The binder covered a mixed surface of 3-hydroxybutyryl-CoA dehydratase: an exposed strand edge, a largely hydrophobic patch of helices and loops, and a scattering of charged side chains around it. The structures and binding effects described here were all computed, and none was measured.

Target sequence: MSAPVLADLEVGQEIGSREVVLDRARLVRYAGASGDFNPIHWNERFATEVGLPGVIAHGMLSMGVAAPLVEEWAGDPGAVVDYQTRFARPVPVPDPGTAALTVTGVVGALDPEAGTARIDLTVALDGVRVLAKTQAVVRLA

Starting minibinder, 74 residues: RREAVARIPRPESREPMREDIAEEYGSEAAAYLDADIDNFIENVAAEGGVEEDDEDNVRISLRIFLRYYRVAAR

The binder's first strand paired with the target backbone at V81 and Y83. Its first helix lay against target F87 and P90, its second ran past target V50, I40 and H41, and its third rested on the target helices bearing Y30 and G64. Each candidate was built on the current lead, initially this starting design, and compared with it.

The first replacement, L66R, changed a third-helix leucine that only grazed target A67 and E71. Predicted binding was stronger, and this became the current lead. The arginine formed a salt bridge with target E71 and a hydrogen bond to the backbone of target P77, so reaching polar partners probably helped.

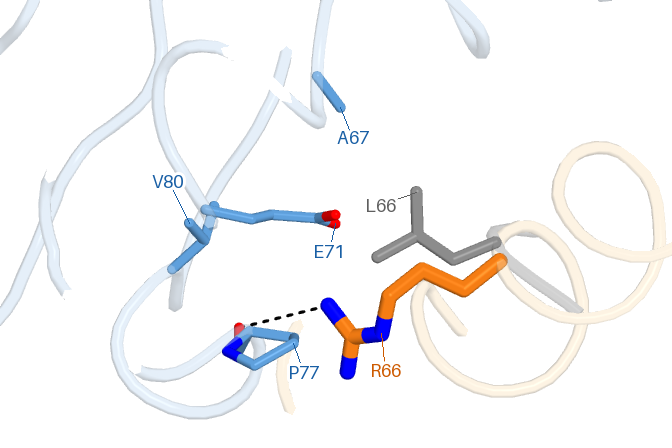
L66R beside target A67, E71 and P77, with the old side chain gray, the new one orange and target residues blue. Each close-up shows one of several predicted models, with close polar atoms joined by dashes; a bond that most other predictions lack is treated as absent in the text.

Y69E replaced a nearby tyrosine that lay against target G64 and P68 and hydrogen-bonded to E71. Predicted affinity hardly moved, and the lead stood. The glutamate paired with target R26, perhaps just trading one polar contact for another.

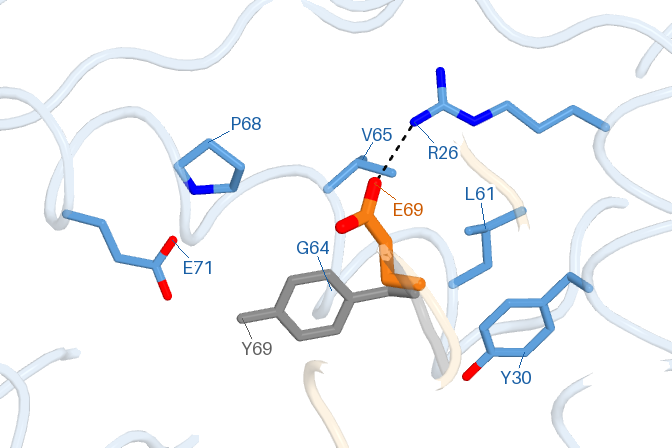
Y69E with target R26, G64, P68 and E71.

In the first helix, M17I changed a methionine resting on target F87. The modelled interface deteriorated, so methionine stayed. Isoleucine touched both F87 and A88 of the target, and the contacts do not explain the loss.

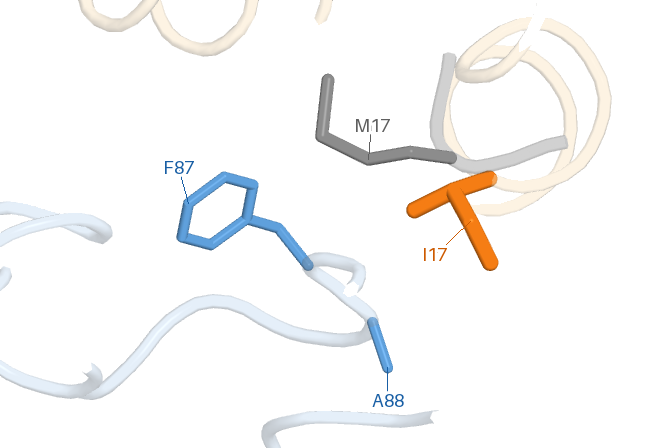
M17I beside target F87 and A88.

L62M and Y68D came together in the third helix, where the leucine touched target V80 and Y83 and the tyrosine covered target Y30, A33 and S34. The pair was computed to be neutral and was dropped. Methionine retained only target Y83, while aspartate kept the tyrosine's partners, suggesting that the ring was dispensable.

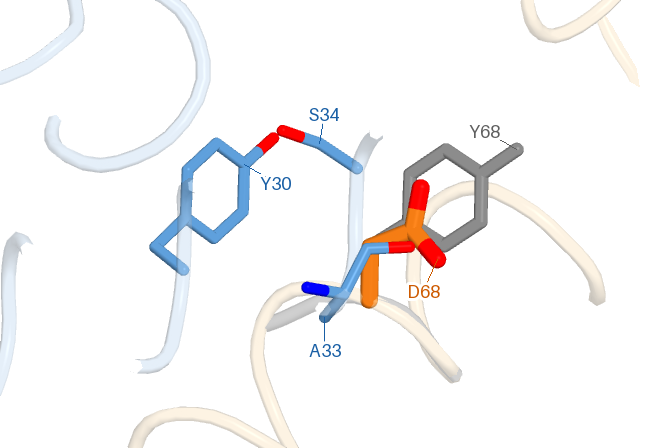
Y68D against target Y30, A33 and S34.

Y32Q removed a second-helix ring lying on target I40, F46 and V50. Predicted binding was about the same, leaving the lead unchanged. Glutamine preserved those contacts and hydrogen-bonded to target N38, which may have compensated for its smaller surface.

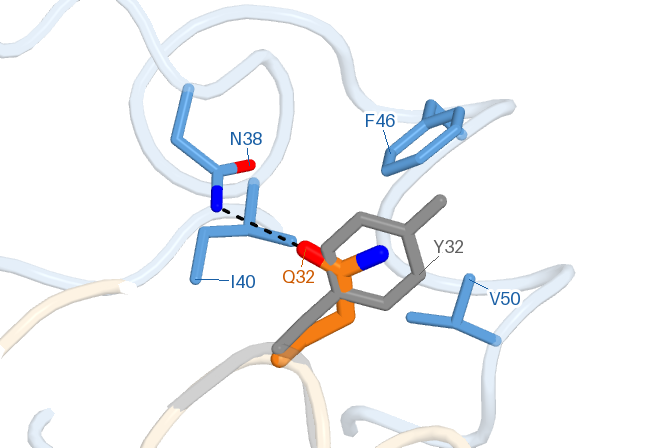
Y32Q among target N38, I40, F46 and V50.

Y25F took the hydroxyl from a first-helix tyrosine that touched target P53 and P90 and hydrogen-bonded to R89. The modelled interface was no better or worse, and tyrosine remained. Phenylalanine lost the bond but met target L52 and both prolines, so the ring seemed to matter more than its hydroxyl.

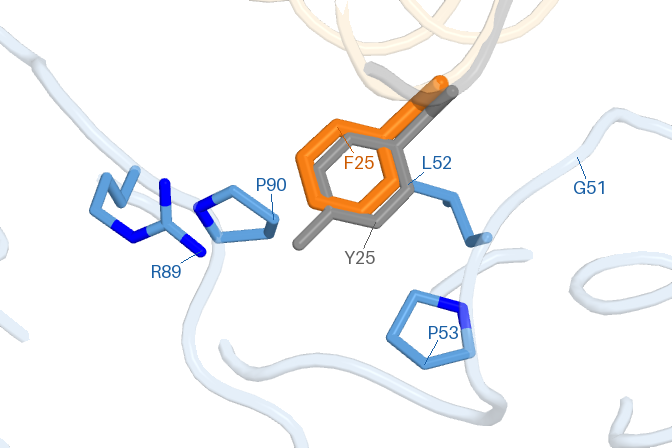
Y25F with target L52, P53, R89 and P90.

At the binder's C terminus, R74P replaced an arginine that brushed target R29. Predicted affinity held steady, and proline was not adopted. It leaned on target R26 instead, probably too peripheral a contact to matter.

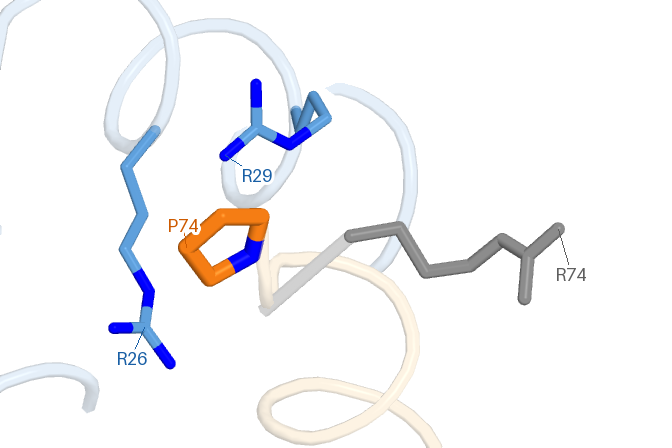
R74P near target R26 and R29.

The next candidate combined L33F, at a second-helix leucine touching target I56, with V71A, at a third-helix valine touching target A33. With no appreciable change in predicted binding, it was set aside. The ring also reached target F87 and P90, while alanine nearly lost target A33, so the effects may have cancelled.

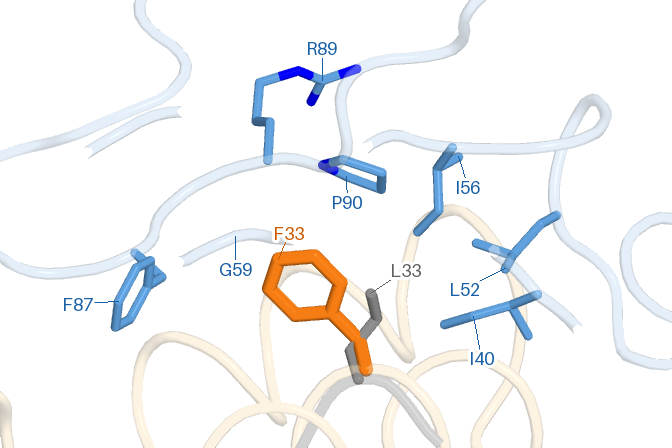
L33F among target I56, F87 and P90.

E24D and R70D altered two salt-bridging residues, the first-helix glutamate paired with target R89 and the third-helix arginine paired with target E71. Together they were predicted to impair binding and were discarded. Binder D24 kept its bridge, but binder D70 had no stable partner. The charge reversal near target E71 is a plausible cause, though it was not tested alone.

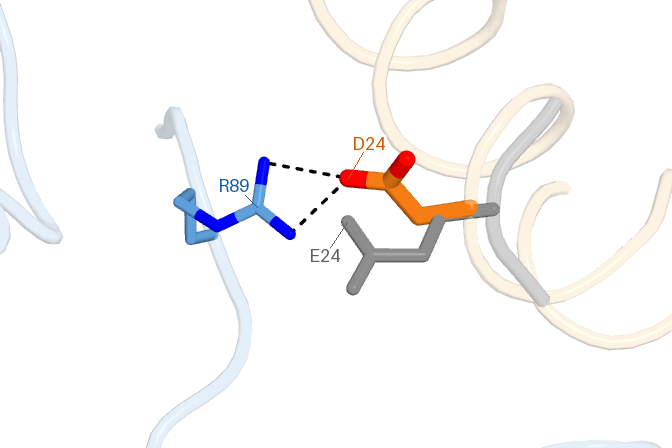
E24D opposite target R89.

I8T changed a first-strand isoleucine lying on target M60 and M63, and E24N changed the glutamate bridging to target R89. Predicted affinity was essentially unaltered, and neither was kept. Threonine held only target M60, and asparagine made no lasting contact. Why these losses cost so little is unclear.

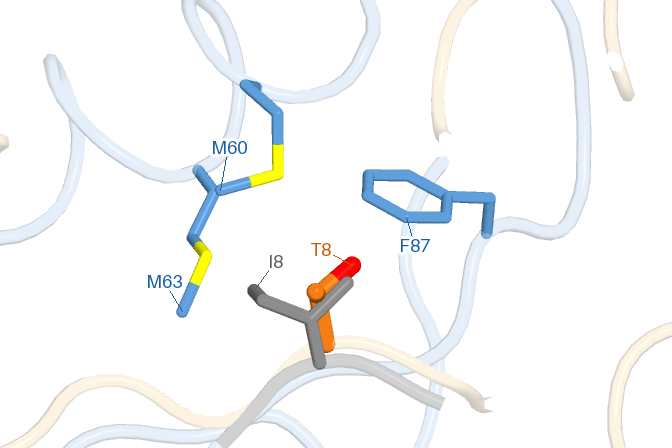
I8T with target M60, M63 and F87.

Y32Q returned alongside D36S in the second helix. The tyrosine lay on target I40, F46 and V50, while binder D36 hydrogen-bonded to target H41 but sat close to the target's own D36. The modelled interface improved, and both replacements entered the current lead. Glutamine again bonded to target N38, and serine bonded to target D36 as well as H41. Since Y32Q alone had been neutral, the gain probably came from exchanging charge repulsion for a hydrogen bond, possibly with help from the glutamine.

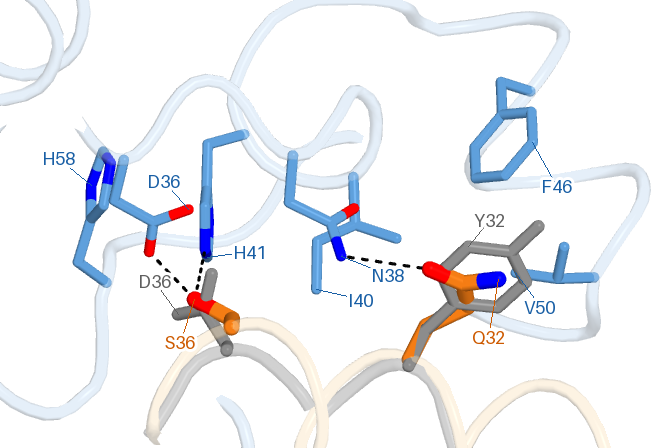
D36S and Y32Q with target D36, N38, I40, H41 and F46.

A6F enlarged a first-strand alanine that scarcely reached target M63 and Y83, while R66K replaced the arginine engaging target E71 and P77. Predicted affinity decreased sharply, and the pair was rejected. Lysine kept the polar contacts, and phenylalanine pressed against target M60, M63, Y83 and T85. Binder I8, P9 and I21 lost contact with target M63, F87 and P90, respectively. The bulky ring may have disturbed their seating, but neither replacement was isolated.

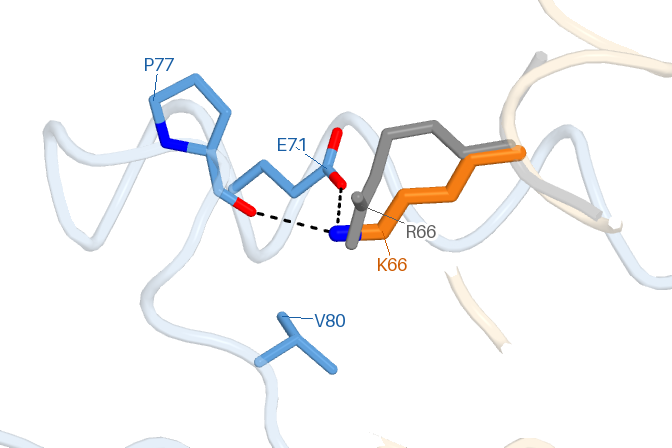
R66K beside target E71, P77 and V80.

R66L and Y68P removed that same arginine and the tyrosine covering target Y30, A33 and S34. The computed effect was negligible, so the lead stood. Leucine touched target A67 with no salt bridge, and proline kept the tyrosine's partners despite its tendency to strain helices. The arginine's earlier advantage may have depended on context, or its loss was offset here.

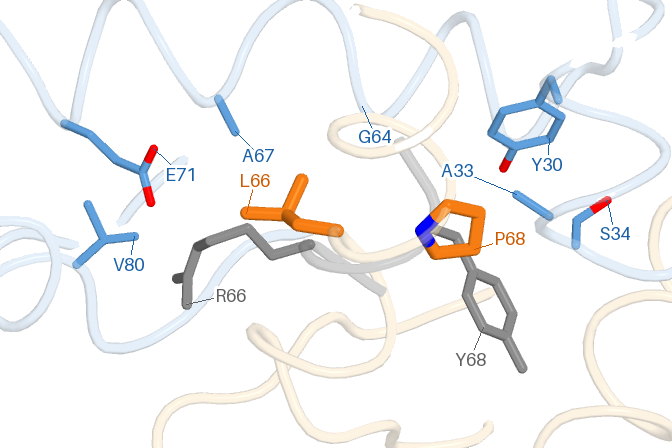
Y68P and R66L with target Y30, A33, S34, A67 and E71.

D56Q and A73Y changed two loop residues in marginal contact with target R86 and R26, respectively. Predicted binding stayed level, and neither was carried forward. Glutamine remained marginal, whereas tyrosine hydrogen-bonded to target R18 and lay on V65 and P68. Binder A72 lost its hold on target R29, perhaps cancelling that gain.

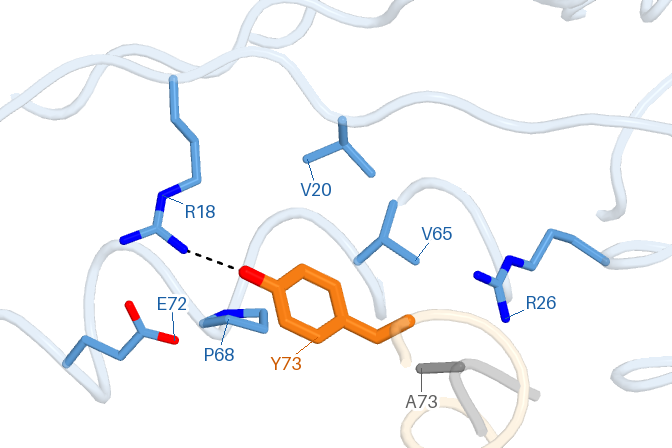
A73Y among target R18, R26, V65 and P68.

Y69E was then paired with A73R. The tyrosine contacted target G64, A67, P68 and E71, and the alanine skimmed target R26. This combination was computed to be favorable and became the current lead. Glutamate again bridged to target R26, and binder R66 shifted its hydrogen bond from the backbone of target P77 to that of G64. Y69E had been neutral in an earlier lead, which points to A73R or the combined setting. Yet the new arginine sat near the like-charged target R26, so the contacts leave the gain unexplained.

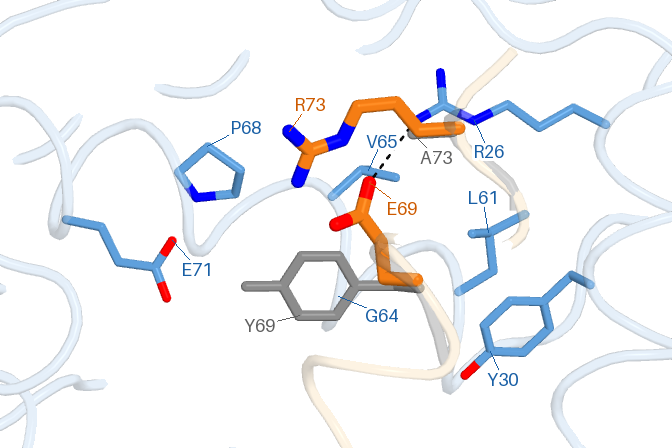
Y69E and A73R with target R26, G64, V65 and P68.

R74Y replaced the terminal arginine, now resting on target R29. The modelled interface was much as before, and arginine stayed. Tyrosine made only glancing contact there, again suggesting an undemanding position.

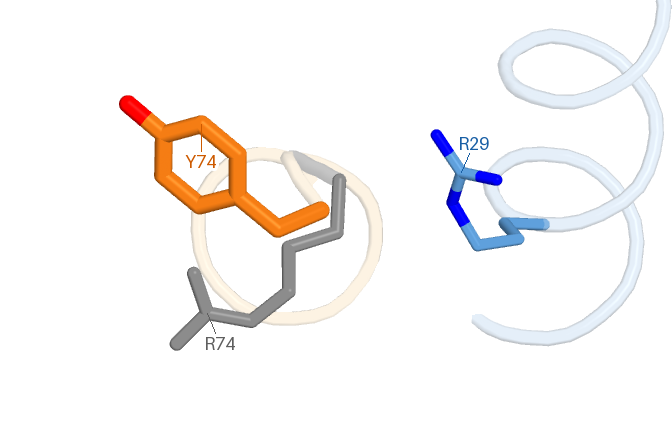
R74Y next to target R29.

E28D shortened a second-helix glutamate lying against target V50. It made no real difference to predicted affinity and was left out. Aspartate touched the same valine, so the extra length was apparently unnecessary.

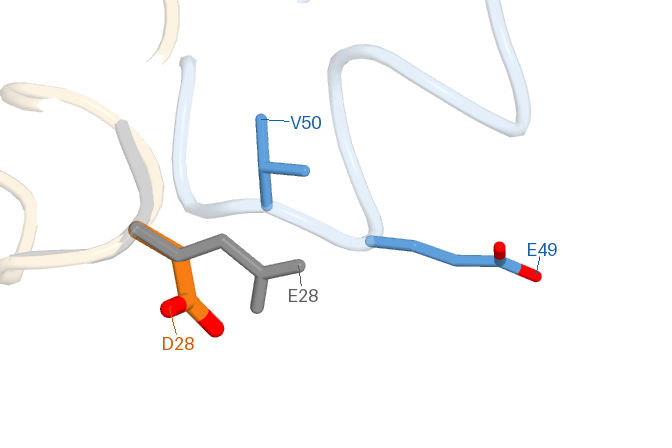
E28D beside target E49 and V50.

F40Y added a hydroxyl to the second-helix ring contacting target Y30, S34 and M60, and R73K replaced the arginine near target R26. Predicted binding was comparable, and the lead was retained. Tyrosine kept the same neighbors and lysine lay against target R26; conserving the ring and the charge probably explains the tolerance.

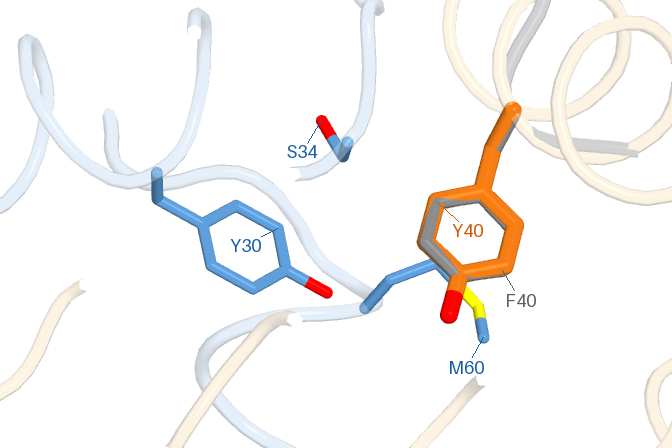
F40Y among target Y30, S34 and M60.

The best design overall carried Y32Q, D36S, L66R, Y69E and A73R. Its predicted binding was far stronger than that of the starting design, and its interface was modelled with confidence.

Final sequence: RREAVARIPRPESREPMREDIAEEYGSEAAAQLDASIDNFIENVAAEGGVEEDDEDNVRISLRIFRRYERVARR

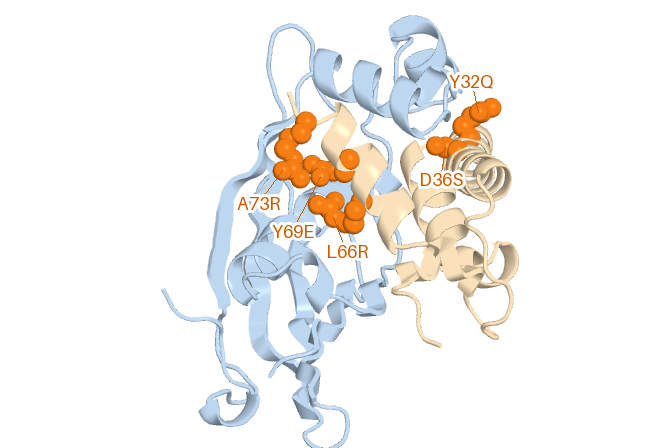
The final complex, with the target pale blue, the binder pale orange and side chains that differ from the start as orange spheres.

For this target, the predictions favored a binder that pairs the backbone of its V5 and R7 with the exposed strand and covers the hydrophobic patch. Binder I8, M17, I37, F40 and F65 supplied that cover around target M60 and F87, and binder Y25 and L33 did so around target L52, although several of these positions were never varied. Methionine was preferred to isoleucine at binder position 17.

The predicted gains came from polar replacements. They favored a small, neutral hydrogen-bonding residue at binder position 36, facing target D36 and H41, accompanied by glutamine at 32. They also favored arginine at binder 66 toward target E71, at least in the starting context, and glutamate at binder 69 toward target R26 when combined with arginine at 73. Binder positions 28, 68 and 74 tolerated the changes tried. The predictions argued against an acid facing target D36, against aspartates at binder 24 and 70 together, and most strongly against phenylalanine at binder 6 combined with lysine at 66.